# Mutational analysis of a minibinder against DSBA oxidoreductase

The target was DSBA oxidoreductase from *Streptomyces purpureus*.

Target sequence: MSDSTPDSTAAPVVLDVWCELQCSDCHSALTDIHALRERYGDRLEVRLRHFPLEKHKHAFAAAQAAEEAAEQGQGWAYAEAVLARTEELTARGEPVLVEVARELGLDAEEFDTALIDGRHILIVDADQAEGKAIGVTGTPTYVIGGERLDGGRSQEGLRERIEAIADRLLAQG

Starting binder sequence: DEEFRKQHTFLSRSEFERYFKALLNMAENFGVDEEDMLSKFKGAKSEEDFKERWKKVGEKAYREYKERKARRRRQ

This is the structural model for those sequences.
């Protein structure tokens, strides 16, 4: 199938954010993610890559929930809403995931079953395996232009570094 | 059962429990025969083999479930 657009070779720069939804540092990262989206618009694609940390009891379930929300068209809205409630998720677990889905108007019946029947388990496992293979050890971790940037300890200067890489890639292509 | 568990020691205990519980729920939720579904994993020899089988079985079951659900909505 031919691509008829004159700029079909102008693919967006991809920013992968390795993240899990029980992580408060990933919540803190949303400010930078929003700023990057505003600055680059369609020239930057920000992708959430699942990296549920073993120490966070509800992170795997939350990743599956985000995939179901994405299936229903609201993946990032869901992920951000859950990140705003990391303390609640830690204390209460799965009920928080269902509450967020209802607040966003998702298909609650389909959502409830999707949390337990494993339909998204391989997507989450594959992301986690890829993250481990490229050296991700904590969240958030950013990958852009083949460079891995660890945001788990400090966010200082991180957005500026990502911008520098994105600007270089966009100038090259 | 215990025989199924013994055949899949290449998975950690937590991984096995996650996948096994998901298979039981998938069979119930997608309306697939549980014994038939479990039989697809008999003889899996590695984590990679198991996950390849999971992908095939799970994607088929989910696709068929969505098709049945779509037909019900048009009645």
């Amino acid at each position: 199938m031919s691509d008829s657009t004159p700029d079909s070779t102008a693919a967006p720069v991809v920013l992968d954010v390795w993240c899990e939804l029980q992580c408060s540092d990933c919540h803190s990262a949303l400010t930078d993610i929003h700023a990057l989206r505003e600055r680059y618009g369609d020239r930057l694609e920000v992708r959430l890559r699942h990296f549920p940390l073993e120490k966070h009891k509800h992170a795997f379930a939350a990743a599956q929930a985000a995939e179901e929300a994405a299936e229903q068209g609201q993946g990032w809205a869901y992920a951000e809403a859950v990140l705003a409630r990391t303390e609640e998720l830690t204390a209460r677990g799965e009920p928080v995931l269902v509450e967020v889905a209802r607040e966003l108007g998702l298909d609650a019946e389909e959502f409830d079953t999707a949390l337990i029947d494993g339909r998204h388990i391989l997507i989450v496992d594959a992301d986690q395996a890829e993250g481990k293979a490229i050296g991700v050890t904590g969240t958030p971790t950013y990958v852009i232009g083949g460079e891995r940037l660890d945001g788990g300890r400090s966010q200082e200067g991180l957005r500026e570094r990502i911008e520098a890489i994105a600007d270089r890639l966009l100038a090259q292509g | 059962d215990e025989e199924f568990r013994k055949q899949h020691t290449f998975l950690s205990r937590s991984e096995f429990e996650r996948y096994f519980k998901a298979l039981l729920n998938m069979a119930e939720n997608f309306g697939v025969d549980e014994e038939d579904m479990l039989s697809k994993f008999k003889g899996a020899k590695s984590e990679e083999d198991f996950k390849e089988r999971w992908k095939k079985v799970g994607e088929k079951a989910y696709r068929e479930y969505k098709e049945r659900k779509a037909r019900r909505r048009r009645q």

All structures and effects on binding were computed, and none was measured experimentally.

## 1. F30W

Binder loop residue F30 rested against target D117. Introducing F30W lowered the predicted affinity, and the starting design remained the running best. The tryptophan met target R119 instead, while binder Y65 lost its packing with target E110, suggesting that the larger ring crowded its neighbours.

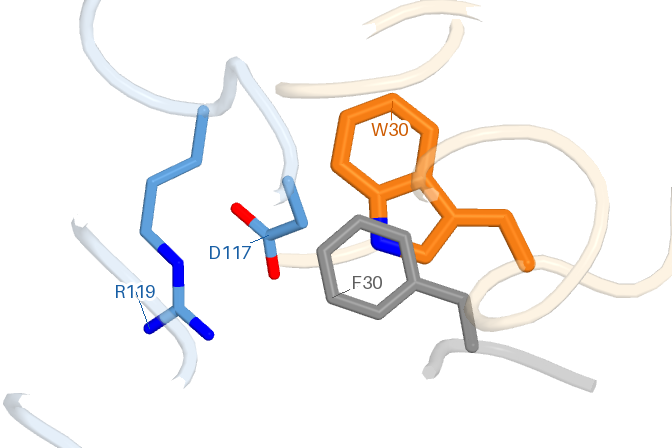
F30W with target D117 and R119; in close-ups, the old side chain is gray, the new one orange and target residues blue. Throughout, dashed lines are the polar contacts of just the one model drawn; some don't hold up in repeat predictions, and the text doesn't count them.

## 2. W54F

W54, in binder helix 4, covered target G118, I121 and L122. Neither the running best nor the W54F variant was clearly the better predicted binder, so the mutation was not kept. Phenylalanine gave up I121 but retained G118 and L122, which apparently sufficed.

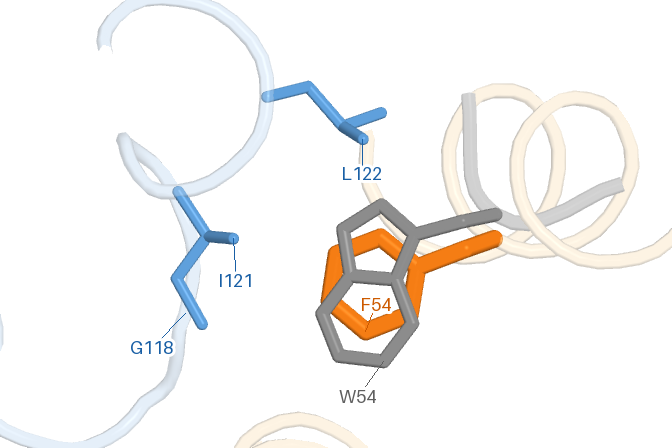
W54F with target G118, I121 and L122.

## 3. R18V

R18, in binder helix 2, lay along target F60 and I121. The R18V variant was predicted to bind less strongly than the running best and was discarded. Valine, probably too short to reach F60, touched only I121, and binder Y19 and K51 lost contact with target L122.

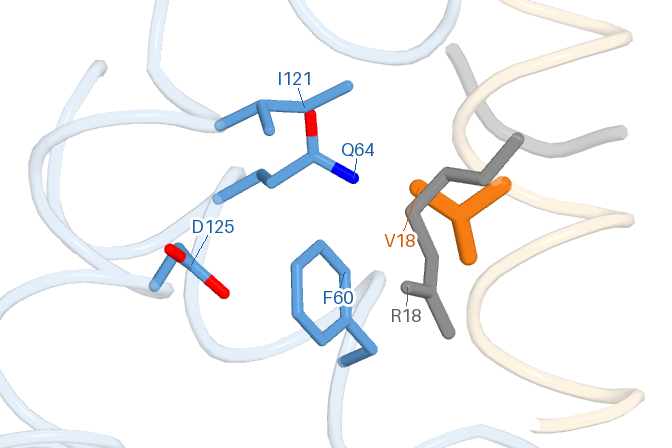
R18V with target F60, Q64, I121 and D125.

## 4. Y19L

The neighbouring binder residue, Y19, contacted target I121 and L122 and hydrogen-bonded to D125. Introducing Y19L reduced the modelled affinity, and tyrosine stayed. Leucine kept the hydrophobic contacts but had no hydroxyl for D125. The binder shifted, gaining some packing elsewhere but losing its N25 hydrogen bond and K51 salt bridge, so the tyrosine may help to set the pose.

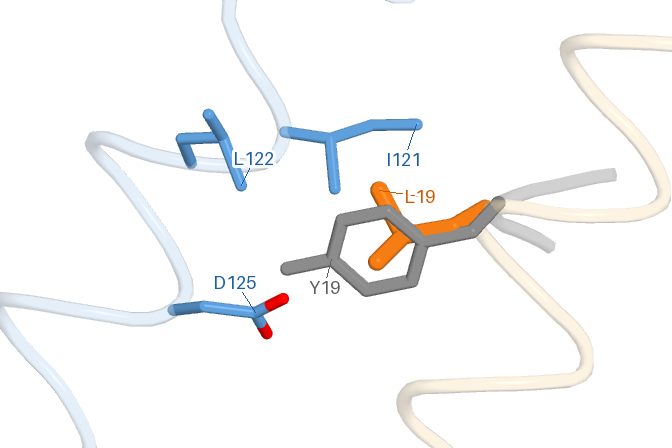
Y19L with target I121, L122 and D125.

## 5. F30H/Y65F/K69R

Binder F30 touched target D117; in helix 4, Y65 hydrogen-bonded to target E110 and K69 paired with target D107 and E110. Against the running best, the F30H/Y65F/K69R variant was the better predicted binder and took its place. H30 only grazed D117, and F65 settled against target T113. R69 added target E109 to its salt bridges and binder R72 also engaged E109, although binder R18 and W54 lost target I121. Fuller charge pairing may explain the gain, but no single mutation can be credited.

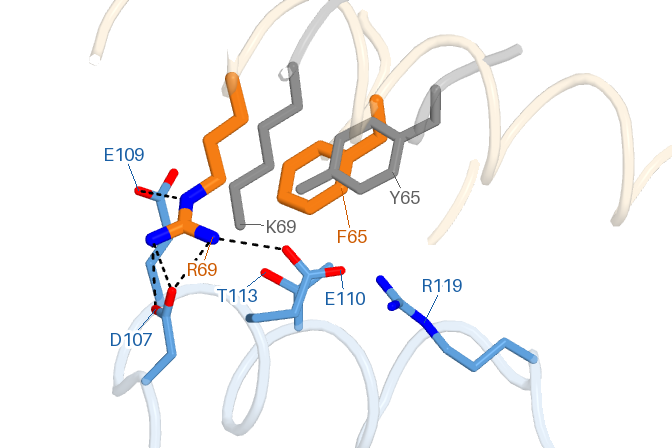
K69R and Y65F with target D107, E109, E110, T113 and R119.

## 6. N25E

N25, in binder helix 2, hydrogen-bonded to the backbone of target I116. The N25E variant was expected to bind more weakly than the running best and was set aside. Glutamate still touched I116 but lost the bond, plausibly because it lacks the amide donor that a backbone carbonyl needs.

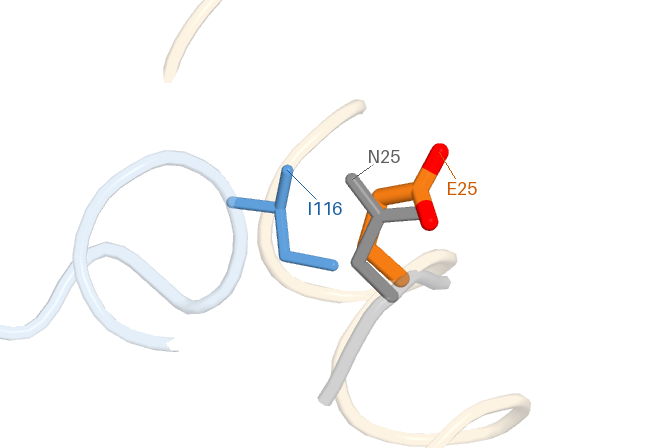
N25E with target I116.

## 7. M26G/Y62E/K66P

Binder M26 and K66 brushed target D117 and E110, respectively, while Y62 leaned on target R119. Introducing M26G/Y62E/K66P sharply lowered the predicted affinity, and the variant was dropped. It could not be placed reliably on the target. Glycine and proline may have destabilised helices 2 and 4, though their effects cannot be separated from the loss of the tyrosine.

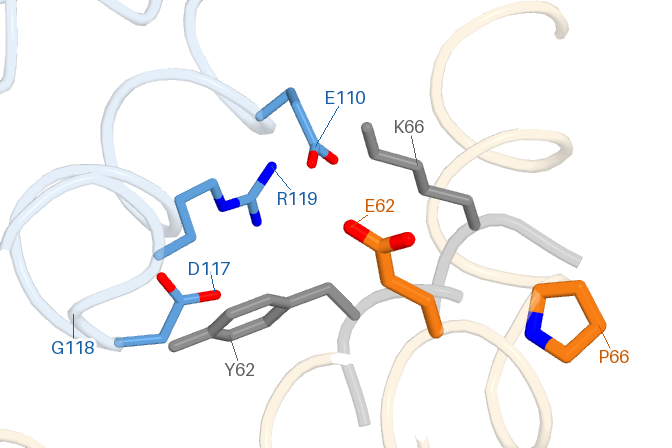
Y62E and K66P with target E110, D117, G118 and R119.

## 8. A22E/H30D/R69S

Binder A22 sat lightly against target I116, D117, G118 and I121, H30 skimmed D117, and R69 bridged target D107, E109 and E110. Of the running best and the A22E/H30D/R69S variant, the former was by far the better predicted binder and was retained. The variant had no dependable binding mode. Adding two carboxylates and removing a positive charge probably set it against this acidic surface.

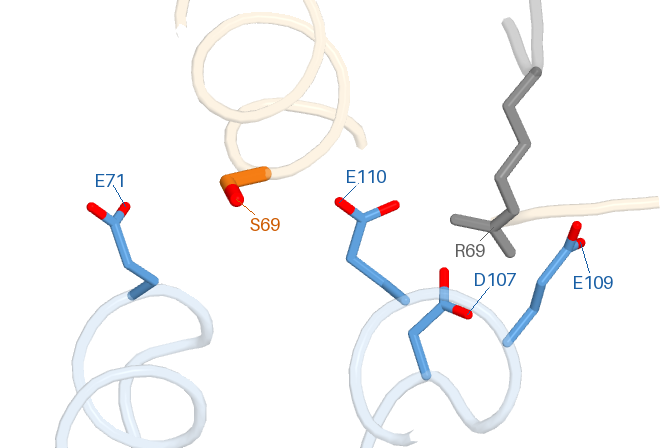
R69S, overlaid on the earlier design's pose, with target E71, D107, E109 and E110.

## 9. R18M/Y19W/Y62F

Binder R18 contacted target F60, Y19 met I121, L122 and D125, and Y62 met R119. The R18M/Y19W/Y62F variant was predicted to bind far less strongly than the running best and was rejected. Its position on the target was uncertain. Removing both tyrosine hydroxyls may have contributed, but the cause was not isolated.

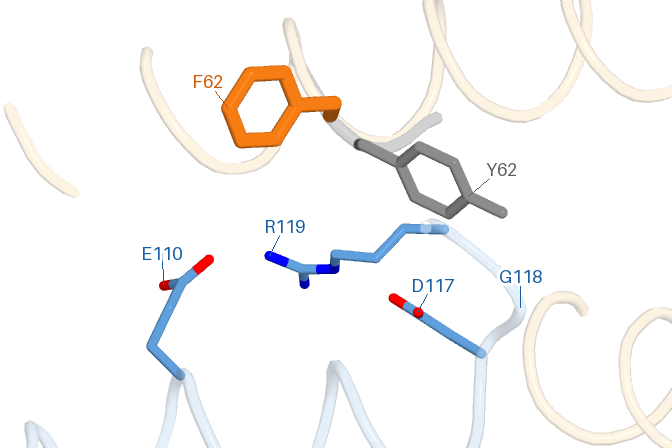
Y62F, overlaid on the earlier design's pose, with target E110, D117, G118 and R119.

## 10. F65N

Binder F65 lay against target T113. Introducing F65N decreased the computed affinity, so phenylalanine was kept. Asparagine scarcely reached T113, and binder R69 lost its salt bridges to target D107 and E109. The ring may both cover the target helix and brace the arginine one turn away.

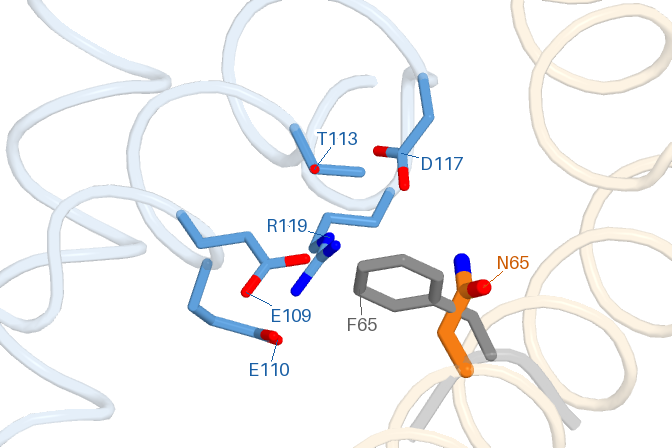
F65N with target E109, E110, T113, D117 and R119.

## 11. R72Y

R72, near the end of binder helix 4, formed a salt bridge with target E109. Compared with the R72Y variant, the running best was much the better predicted binder and stood. Tyrosine made no stable contact, suggesting that this position contributes through its charge.

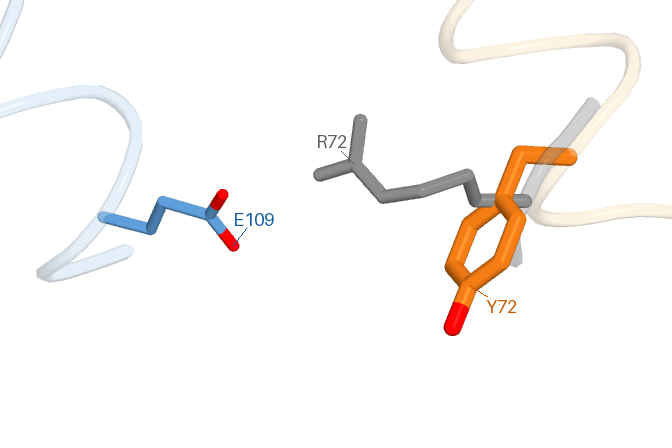
R72Y with target E109.

## 12. Y62N/R73K

Binder Y62 rested on target R119, and R73 lay at the fringe of target D107. The Y62N/R73K variant was predicted to bind about as strongly as the running best and was not adopted. N62 hydrogen-bonded to R119, K73 remained peripheral, and binder K66 gained a salt bridge to target E110. These polar contacts may have offset the missing ring.

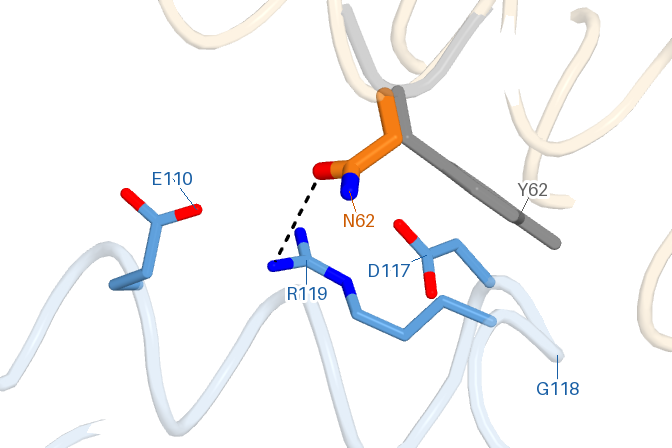
Y62N with target E110, D117, G118 and R119.

## 13. W54F

In the running best from step 5, binder W54 touched target G118 and L122. Introducing W54F into this background raised the predicted affinity, and the variant became the running best. Phenylalanine kept both partners, so the contacts do not explain the gain. Unlike in step 2, there was no I121 contact to forfeit, which may account for the different result.

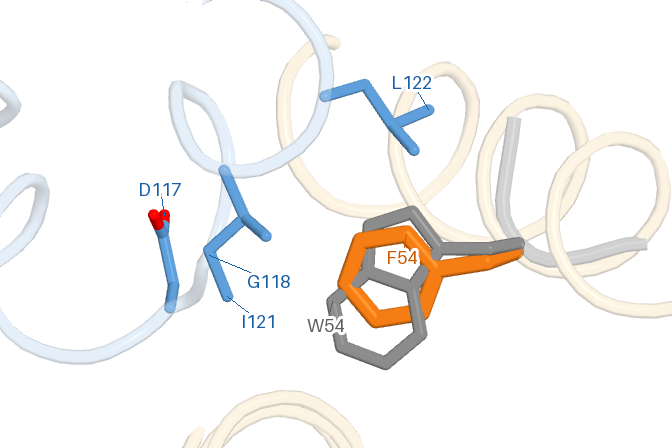
W54F with target D117, G118, I121 and L122.

## 14. K66R/R69K

Binder K66 paired with target E110, and R69 with D107, E109 and E110. Between the running best and the K66R/R69K variant, the prediction favoured neither, and the swap was not kept. R66 held E110, while K69 held D107 and E110 but released E109. Conserving both positive charges was apparently enough.

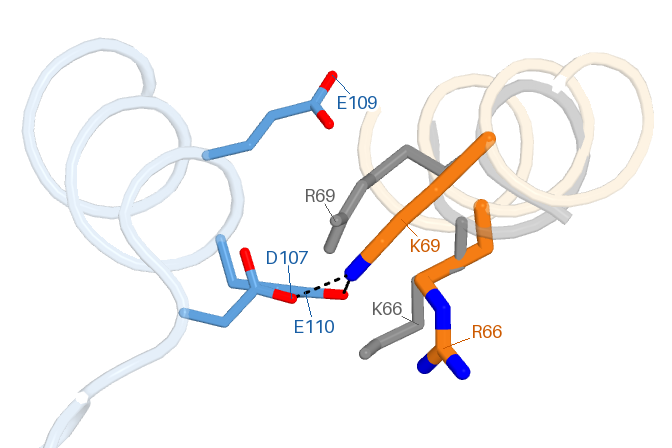
R69K and K66R with target D107, E109 and E110.

## 15. D36E/E64R

Neither D36, in binder helix 3, nor E64, in helix 4, had a lasting contact with the target. The D36E/E64R variant was predicted to bind more strongly than the running best and replaced it. The new residues also stayed clear of the target, so contacts offer no explanation. More stable helices or a more positive net charge are possible causes.

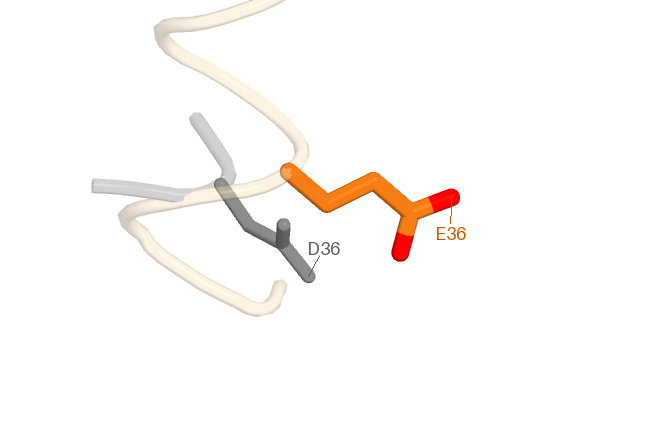
D36E, with no target residue near enough to be drawn.

## 16. K21M/F65T

K21, in binder helix 2, grazed target I116, while F65 covered target E109 and T113. Introducing K21M/F65T greatly lowered the modelled affinity, and the pair was discarded. M21 had no persistent contact, T65 hardly touched T113, and binder H30, F54 and Y62 lost contacts around target D117 and G118. Loss of the ring is a plausible cause, given step 10, although K21M may have contributed.

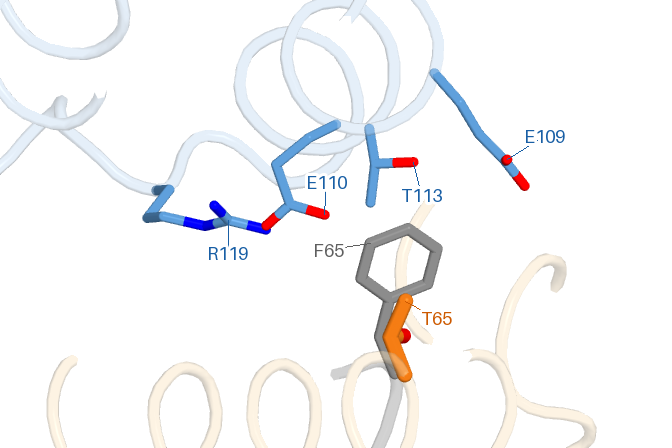
F65T with target E109, E110, T113 and R119.

## 17. F54L

Binder F54 spanned target G118 and L122. The running best was a far better predicted binder than the F54L variant and was retained. Leucine reached only L122, and binder K51, K55 and Y62 each lost a target contact. A flat aromatic ring, whether phenylalanine or tryptophan, probably fits better over the backbone exposed at a glycine.

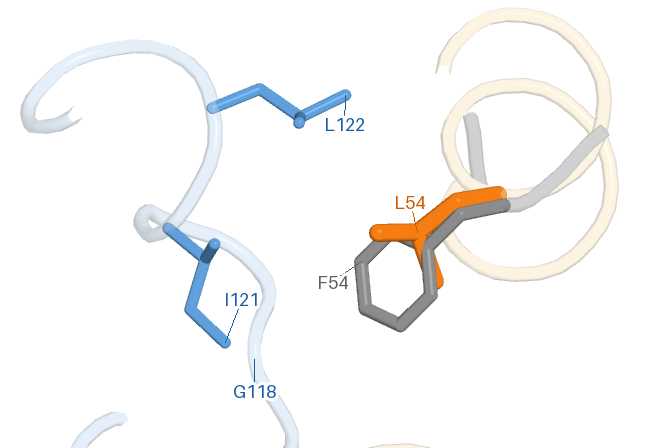
F54L with target G118, I121 and L122.

## 18. R69Y

Binder R69 formed salt bridges with target D107, E109 and E110. The R69Y variant was expected to bind much more weakly than the running best and was rejected. Tyrosine found no steady partner, and binder Y62 lost its backbone hydrogen bonds to target D117 and G118. Since lysine was tolerated in step 14, the missing positive charge is the likely cause.

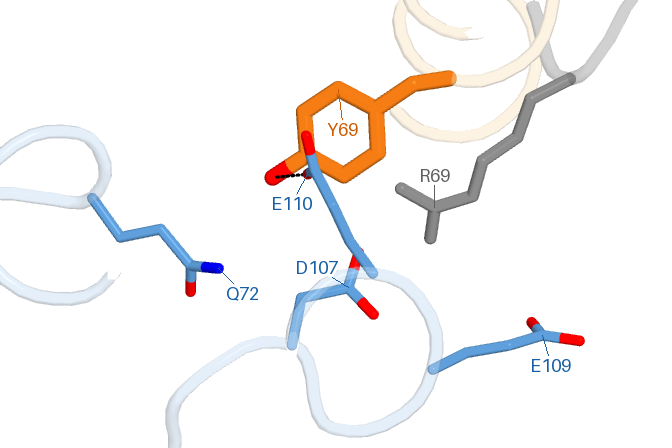
R69Y with target Q72, D107, E109 and E110.

## The final design and the target's preferences

The overall best design, reached in step 15, carried F30H/D36E/W54F/E64R/Y65F/K69R. Its interface was modelled with confidence, and it was predicted to bind far better than the starting design.

Final binder sequence: DEEFRKQHTFLSRSEFERYFKALLNMAENHGVDEEEMLSKFKGAKSEEDFKERFKKVGEKAYRRFKERRARRRRQ

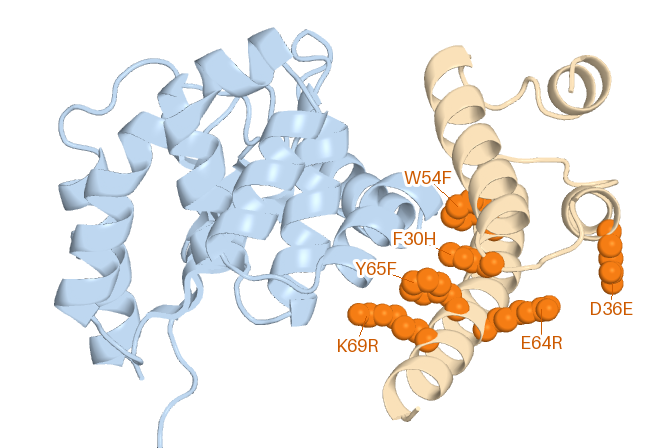
The final complex, with the target pale blue, the binder pale orange and side chains that differ from the start as orange spheres.

At the target's acidic D107, E109 and E110, the predictions favour positive side chains at binder positions 66, 69 and 72, with phenylalanine at 65 covering target T113. At the hydrophobic patch of target F60, G118, I121 and L122, they favour a long side chain such as arginine at binder 18 and an aromatic ring at 54, preferably phenylalanine in the later background. Polar contacts complete the modelled interface: binder Y19 and K51 to target D125, N25 to the I116 backbone, H30 to D117, and Y62 to the backbone from D117 to R119, although asparagine at 62 was tolerated alongside R73K.

The predictions argue against tryptophan at binder 30, leucine at 19 or 54, small side chains at 18 or 65, glutamate at 25, and removal of the charge at 69 or 72. Less certainly, because they were tested only in combination, they also disfavour glycine or proline within the helices and new acidic residues facing target D117.